The target was a DUF4189 domain-containing protein from Streptomyces.

Target sequence: MRTVLRSTAVTLMAGGALFFTMSNPAAAAENNTGVVGGSPGSTSTCIATIKGAKACFQRYGDLIWTKDTSADGYSVYTNWTNQLKQPSGTWKTYRTGKCSNPGSSGDNASCNKDFYESSSTNAYGGKGSRIQVSACVASFGDDECQTTTWINNDS

Starting minibinder sequence: QKKFSPEEFIKEMDKFFEKVKKLVKSPEELEEIKKEYDELREKIKGMDPNKVTDQPVKLLHIFVMQLKDNHGLPGAKKLVDLKGLYKKFIQ

Folding the sequences together gives this model.
Amino acid sequence: MRTVLRSTAVTLMAGGALFFTMSNPAAAAENNTGVVGGSPGSTSTCIATIKGAKACFQRYGDLIWTKDTSADGYSVYTNWTNQLKQPSGTWKTYRTGKCSNPGSSGDNASCNKDFYESSSTNAYGGKGSRIQVSACVASFGDDECQTTTWINNDS
Amino acid sequence: QKKFSPEEFIKEMDKFFEKVKKLVKSPEELEEIKKEYDELREKIKGMDPNKVTDQPVKLLHIFVMQLKDNHGLPGAKKLVDLKGLYKKFIQ
Repeated sequence: MRTVLRSTAVTLMAGGALFFTMSNPAAAAENNTGVVGGSPGSTSTCIATIKGAKACFQRYGDLIWTKDTSADGYSVYTNWTNQLKQPSGTWKTYRTGKCSNPGSSGDNASCNKDFYESSSTNAYGGKGSRIQVSACVASFGDDECQTTTWINNDS
Repeated sequence: QKKFSPEEFIKEMDKFFEKVKKLVKSPEELEEIKKEYDELREKIKGMDPNKVTDQPVKLLHIFVMQLKDNHGLPGAKKLVDLKGLYKKFIQ
């Protein structure tokens, strides 16, 4: 189906048109394969699982890092969430995604992102941008993850 | 001593992908998925048989996660025994 929503949602109709909002243009989740190489810089906040996944968010450059520190065939990835502060002071999720590690055990991989800085006026009209990352081991059931606190994206 | 056979691994991946095709109802979505699969397949094909790592299984697992996350096919992971492939080809 073409995703060009004609403003049919805008013109339609009847009392129902007010209740049909176009879906906010929320980006689809950003599920990326990381680029193997390098290592997390000194501005990184990191977490690791016992099962051999390590995740970092590196400020100054907005890098999401994933490392497989132990392997028996399970993939590792870093799950991430970016929230922006609304003018009301309430945080709302803006972007989410994964950075999957295509490397061998011991390899770092990264995904380069472009998150709002906390000092900038953001897409919701407030100021504040924070990232939370999870080190995850993919399994056949629920993935096993360890998650950081929220990390302010401030320069 | 142990060597990795990209051809035999691809054979197992192809069996899996034939099952995935049966889950996909949209021809447009199938075309997208096939493009992703062909890229995976080429990556595996180019791997050095003398360097046995867990990378082929990890890449296949990433593809399985993409089927769930990007194409709404969470059932695809039941169609492949990733741990068995790791034992057969890597361990």

All structures and binding outcomes here were computed, and would need experiments to confirm them.

## Variant 1: H61R

H61R on the binder increased predicted affinity relative to the starting design, which could not be placed reliably on the target. The new arginine, in helix 3, hydrogen-bonded to target S75 and the backbone of G73 and A138, and lay against S75, A138 and F140. Arginine reaches farther than histidine and offers more hydrogen-bond donors, which probably suited the carbonyl and hydroxyl oxygens there. H61R was carried forward.

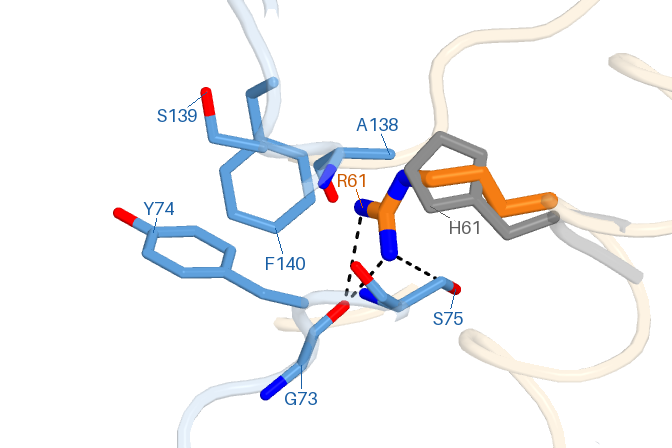
H61R, with the old side chain in gray, the new one in orange and target residues, including G73, S75, A138 and F140, in blue. Dashes in these pictures mark polar contacts in a single prediction; the discussion ignores those that don't recur across predictions.

## Variant 2: I62N

I62N was predicted to make the design bind worse, and was dropped. In helix 3, I62 had rested against target S100 and P102; with asparagine, no dependable binding mode emerged. A proline ring offers a nonpolar surface, which a polar amide probably covered less well than isoleucine.

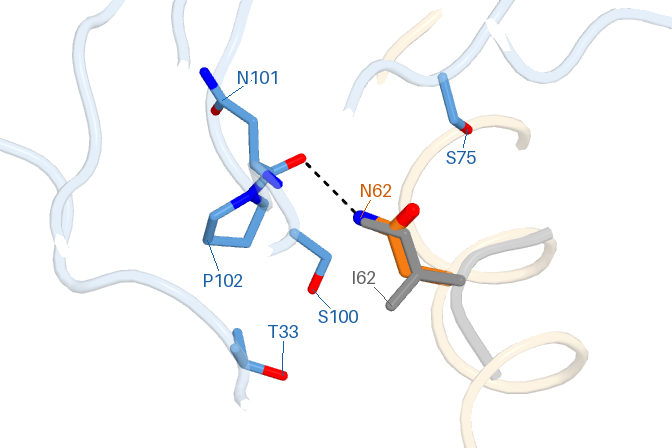
I62N with target T33, S75, S100 and P102.

## Variant 3: Q55R

The Q55R variant underperformed the best design so far in predicted binding, and was set aside. Q55, in helix 3, had hydrogen-bonded to the backbone of target P102, and the variant's placement was uncertain. Arginine can also donate such a bond, so the contacts did not explain the decline.

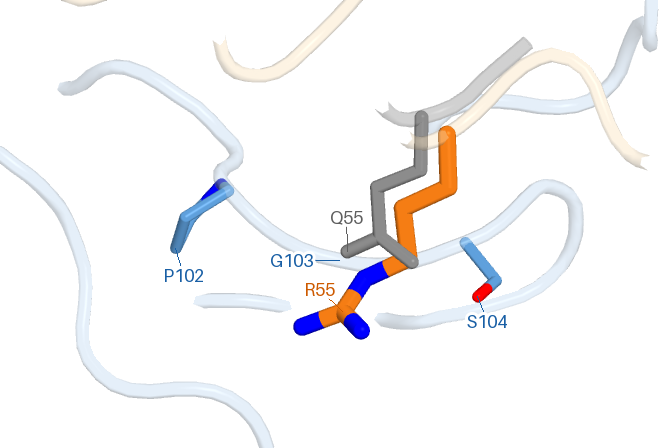
Q55R with target P102, G103 and S104.

## Variant 4: Q55K/R61K/D69E

Modelling suggested that Q55K/R61K/D69E greatly hindered recognition of the target. All three mutations fell on interface residues of helix 3: Q55 had bonded to the target's P102 backbone, R61 to its G73, S75 and A138, and D69 had formed a salt bridge with its K98. The new complex was poorly defined. Although R61K and D69E preserved charge, lysine lacks arginine's spread of donors and glutamate reaches farther than aspartate. Either could have mattered, but neither was isolated, and none of the three was kept.

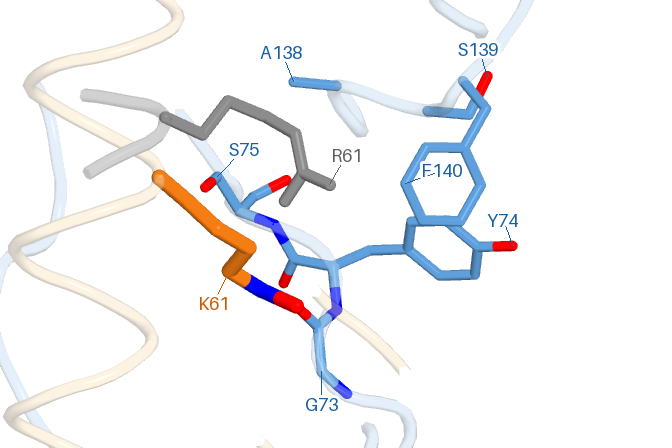
R61K with target G73, S75, A138 and F140.

## Variant 5: L82T

With L82T, the target was expected to be held more weakly, so leucine stayed. L82, in helix 5, had packed against target F140, and the variant had no trustworthy docking position. Shorter and more polar, threonine was probably a poorer partner for the aromatic ring.

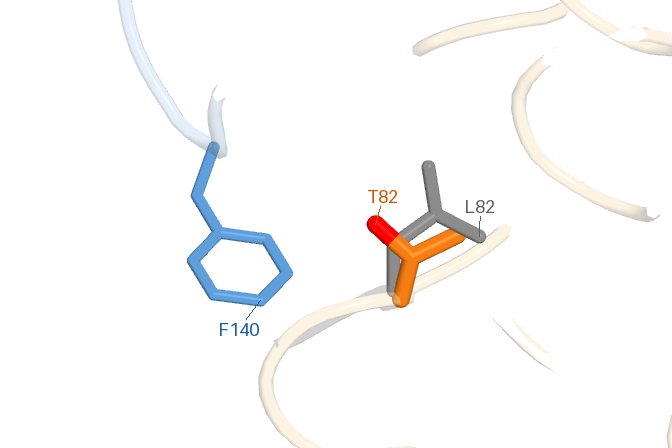
L82T beside target F140, with the variant laid onto the earlier design's pose.

## Variant 6: D54E/N70E/L82H

D54E/N70E/L82H sharply decreased predicted affinity relative to the best design so far, and was discarded. In helix 3, D54 had hydrogen-bonded to the backbone of target D72 and G73, and N70 to target N31. Longer side chains may have misaligned these bonds, while histidine put a more polar group where L82 had met target F140. With the bound arrangement unresolved, the loss could not be divided among the mutations.

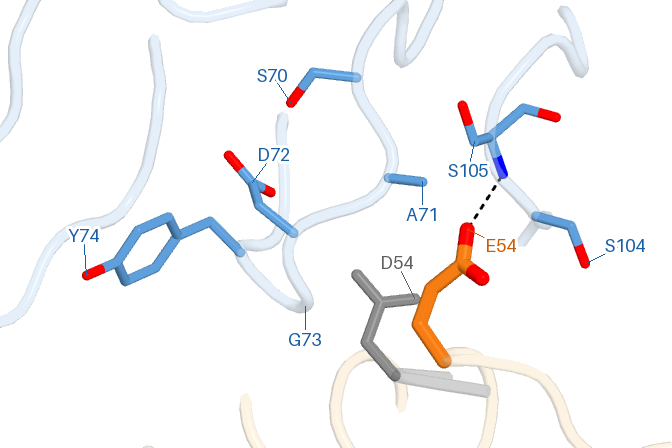
D54E with target A71, D72, G73 and their neighbors.

## Variant 7: K58L/D69S/L82H

K58L/D69S/L82H was computed to make the design bind far worse, and was not retained. K58, in helix 3, had formed a salt bridge with target D68, hydrogen-bonded to the G103 backbone and lain along G73 and Y74. Leucine could supply neither the charge nor the side-chain donor. D69S also removed the partner of target K98, and L82H again altered a contact with target F140. The variant found no convincing fit, plausibly because of the lost charge pairs.

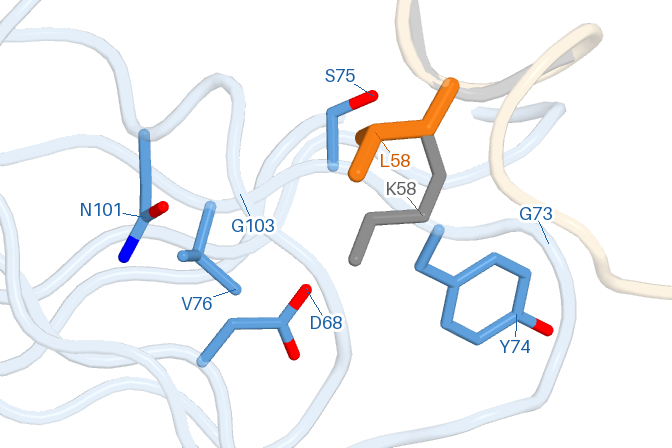
K58L with target D68, G73, Y74 and G103, the variant superimposed on the earlier design's pose.

## Variant 8: K58A

The K58A variant's predicted binding fell far below that of the best design so far, and lysine was kept. This single mutation was enough to leave the binder without a reliable position. Alanine was presumably too short to cover target G73 and Y74, and had no amine for target D68 or the G103 backbone.

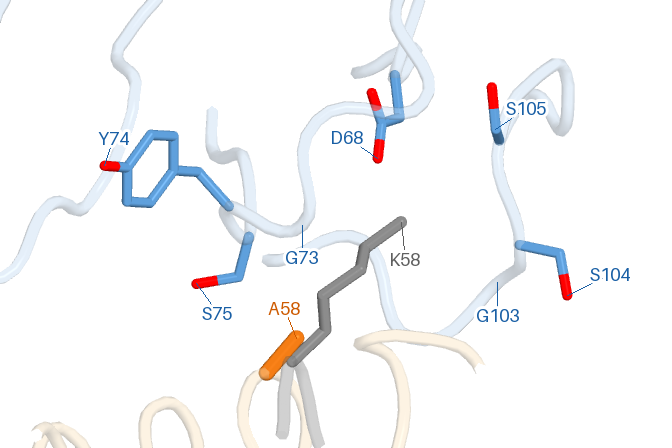
K58A with target D68, G73, Y74 and G103.

## Variant 9: Q66M

Modelling suggested that Q66M left recognition of the target about the same. Q66, in helix 3, had hydrogen-bonded to target T33, whereas methionine only grazed that residue. The bond apparently added little in this design, perhaps because water could satisfy the same groups. Glutamine remained.

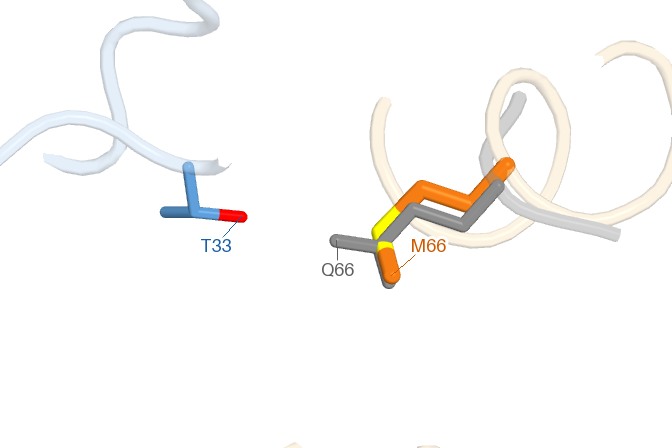
Q66M beside target T33.

## Variant 10: K58S/L82D/Y86W

With K58S/L82D/Y86W, the target was predicted to be held much more weakly, and the set was rejected. No credible complex emerged. Serine removed the charge that had paired with target D68, and aspartate placed a charge where L82 had met target F140. Y86, in helix 5, had rested on target D72, G73 and F140, where tryptophan may have been too bulky. Given K58A, losing the lysine might have been sufficient, so the other mutations could not be judged.

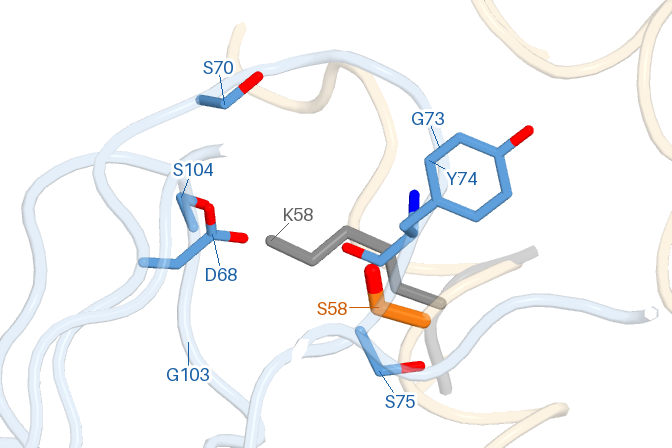
K58S with target D68, G73, Y74 and G103.

## Variant 11: Q55R/V57L/M65S

Q55R/V57L/M65S, all in helix 3, greatly increased predicted affinity over the best design so far, and joined H61R. R55 kept the hydrogen bond to the target's P102 backbone and added packing on its G103. V57 had only brushed target G73, but the longer leucine reached target F140. M65 had leaned on target Y77, whereas S65 hydrogen-bonded to target N31 and K98.

Nearby, binder Q66 and D69 gained hydrogen bonds to target N31, while N70 lost one. Binder K58 lost a backbone hydrogen bond to target S75, and R61 its packing there. Better coverage of F140 and a richer polar network around N31 plausibly outweighed these losses. Q55R alone had been unfavorable, suggesting that the gain came from the other mutations or from the combination.

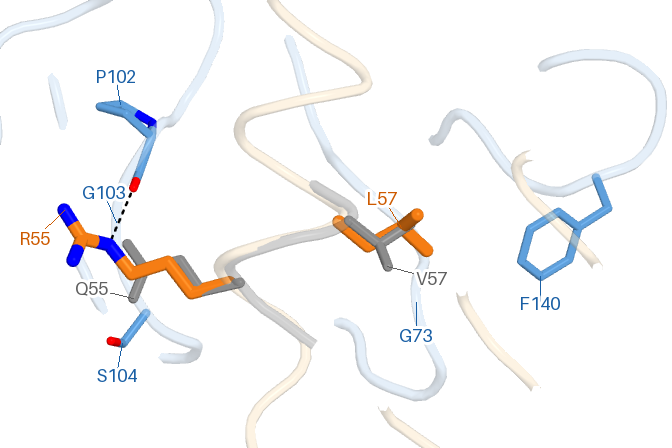
Q55R and V57L with target G73, P102, G103 and F140, the old binder laid onto the new pose.

## Variant 12: K58D

K58D was predicted to make this design bind far worse, and was dropped. K58 had still paired with target D68 and bonded to the G103 backbone; with aspartate, the binding mode became uncertain. Repulsion from D68 may have contributed, but neutral replacements had also fared badly, pointing to the loss of lysine's reach and positive charge.

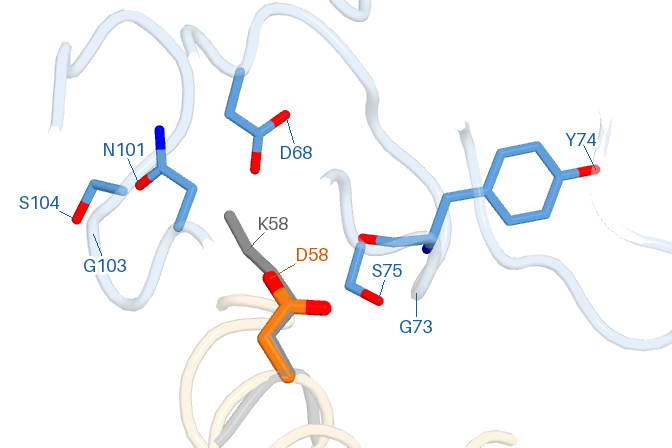
K58D with target D68, S75 and G103, the variant overlaid on the earlier design's pose.

## Variant 13: L57V/Q66L/P74K

The L57V/Q66L/P74K variant greatly underperformed the best design so far in modelled binding, and was not adopted. It could not be docked with confidence. L57V shortened the side chain that had reached target F140, and Q66L removed an amide that had bonded to target T33 and the N31 backbone. P74, in helix 4, had made no lasting target contact, though replacing proline could have altered the binder's shape. Their separate effects remained unknown.

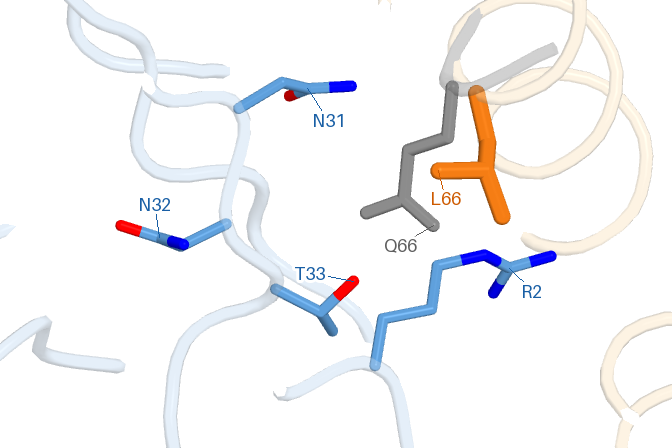
Q66L with target R2, N31, N32 and T33.

## Variant 14: E8A

Modelling suggested that E8A enhanced recognition of the target, and it was carried forward. Neither residue at this helix 1 position touched the target consistently, so the contacts did not explain the gain. Alanine's preference for helices, or the removal of a negative charge, may have helped indirectly.

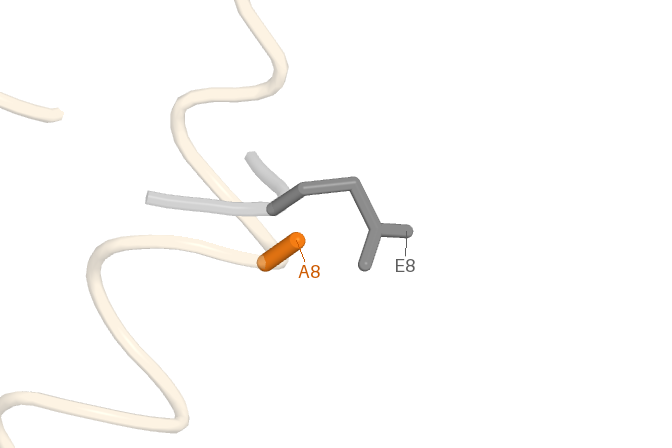
E8A, with no target residue close enough to be drawn.

## Variant 15: K88E

With K88E, the target was expected to be held far more weakly, so lysine stayed. Position 88, in helix 5, had no persistent target contact before or after, but contacts shifted elsewhere. Binder R61 exchanged its hydrogen bond to the target's G73 backbone for one to the A138 backbone. Binder D54 gained packing on target G73 and lay near the like-charged D68 instead of D72. The charge reversal may have acted at a distance, though these shifts did not clearly account for so large a loss.

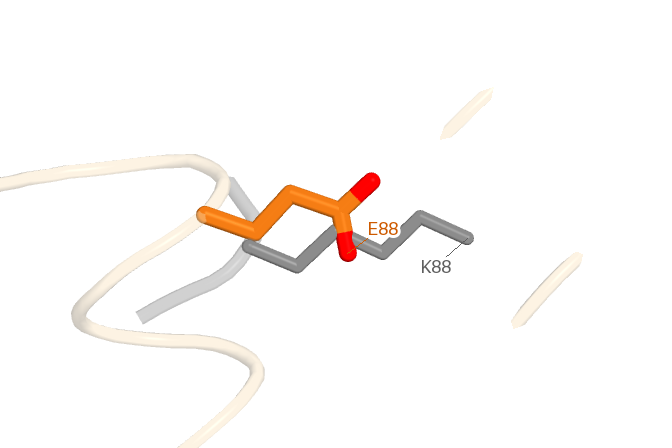
K88E, with no target residue near enough to show.

## Variant 16: I62Y

I62Y steeply decreased predicted affinity relative to the best design so far, and was discarded. I62 had sat against target S100 and P102, and the variant had no well-defined placement. Together with I62N, this suggested a site suited to a nonpolar side chain of moderate size, which tyrosine probably overfilled.

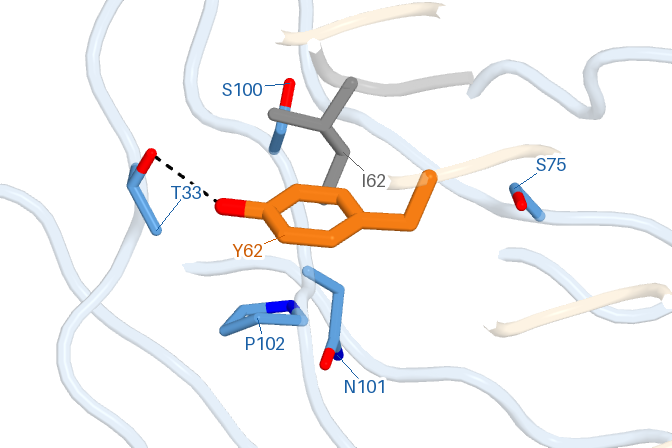
I62Y with target T33, S75, S100 and P102.

## What the target wanted from a binder

The best design overall was E8A/Q55R/V57L/H61R/M65S. Its interface was confidently modelled, and its predicted binding was far better than that of the start.

Final sequence: QKKFSPEAFIKEMDKFFEKVKKLVKSPEELEEIKKEYDELREKIKGMDPNKVTDRPLKLLRIFVSQLKDNHGLPGAKKLVDLKGLYKKFIQ

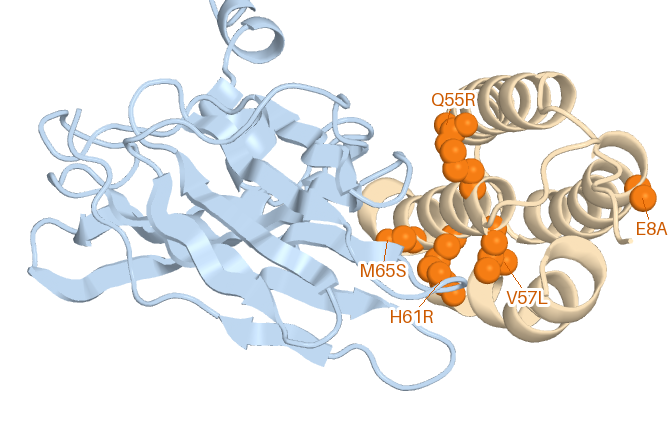
The final complex, with the target in pale blue, the binder in pale orange and side chains that differ from the start as orange spheres.

The predictions favored an interface carried by binder helix 3. The clearest preferences were lysine at 58, paired with target D68; arginine at 61, bonded to target S75 and the G73 backbone; and a medium-sized nonpolar residue, isoleucine, at 62 against target S100 and P102.

With support only from combined mutations, they also favored leucine at 57 and tyrosine at 86 against target F140, and polar S65, D69 and N70 around target N31, with D69 pairing with target K98. Arginine at 55 was favored only alongside L57 and S65. Away from the interface, alanine at 8 and lysine at 88 each fared better than glutamate.

The predictions argued against replacing binder K58, putting a polar or bulky residue at 62, or reversing the charge at 88. They also disfavored a more polar residue in place of binder L82, although in the final complex its neighbor K83 was the one resting on target F140.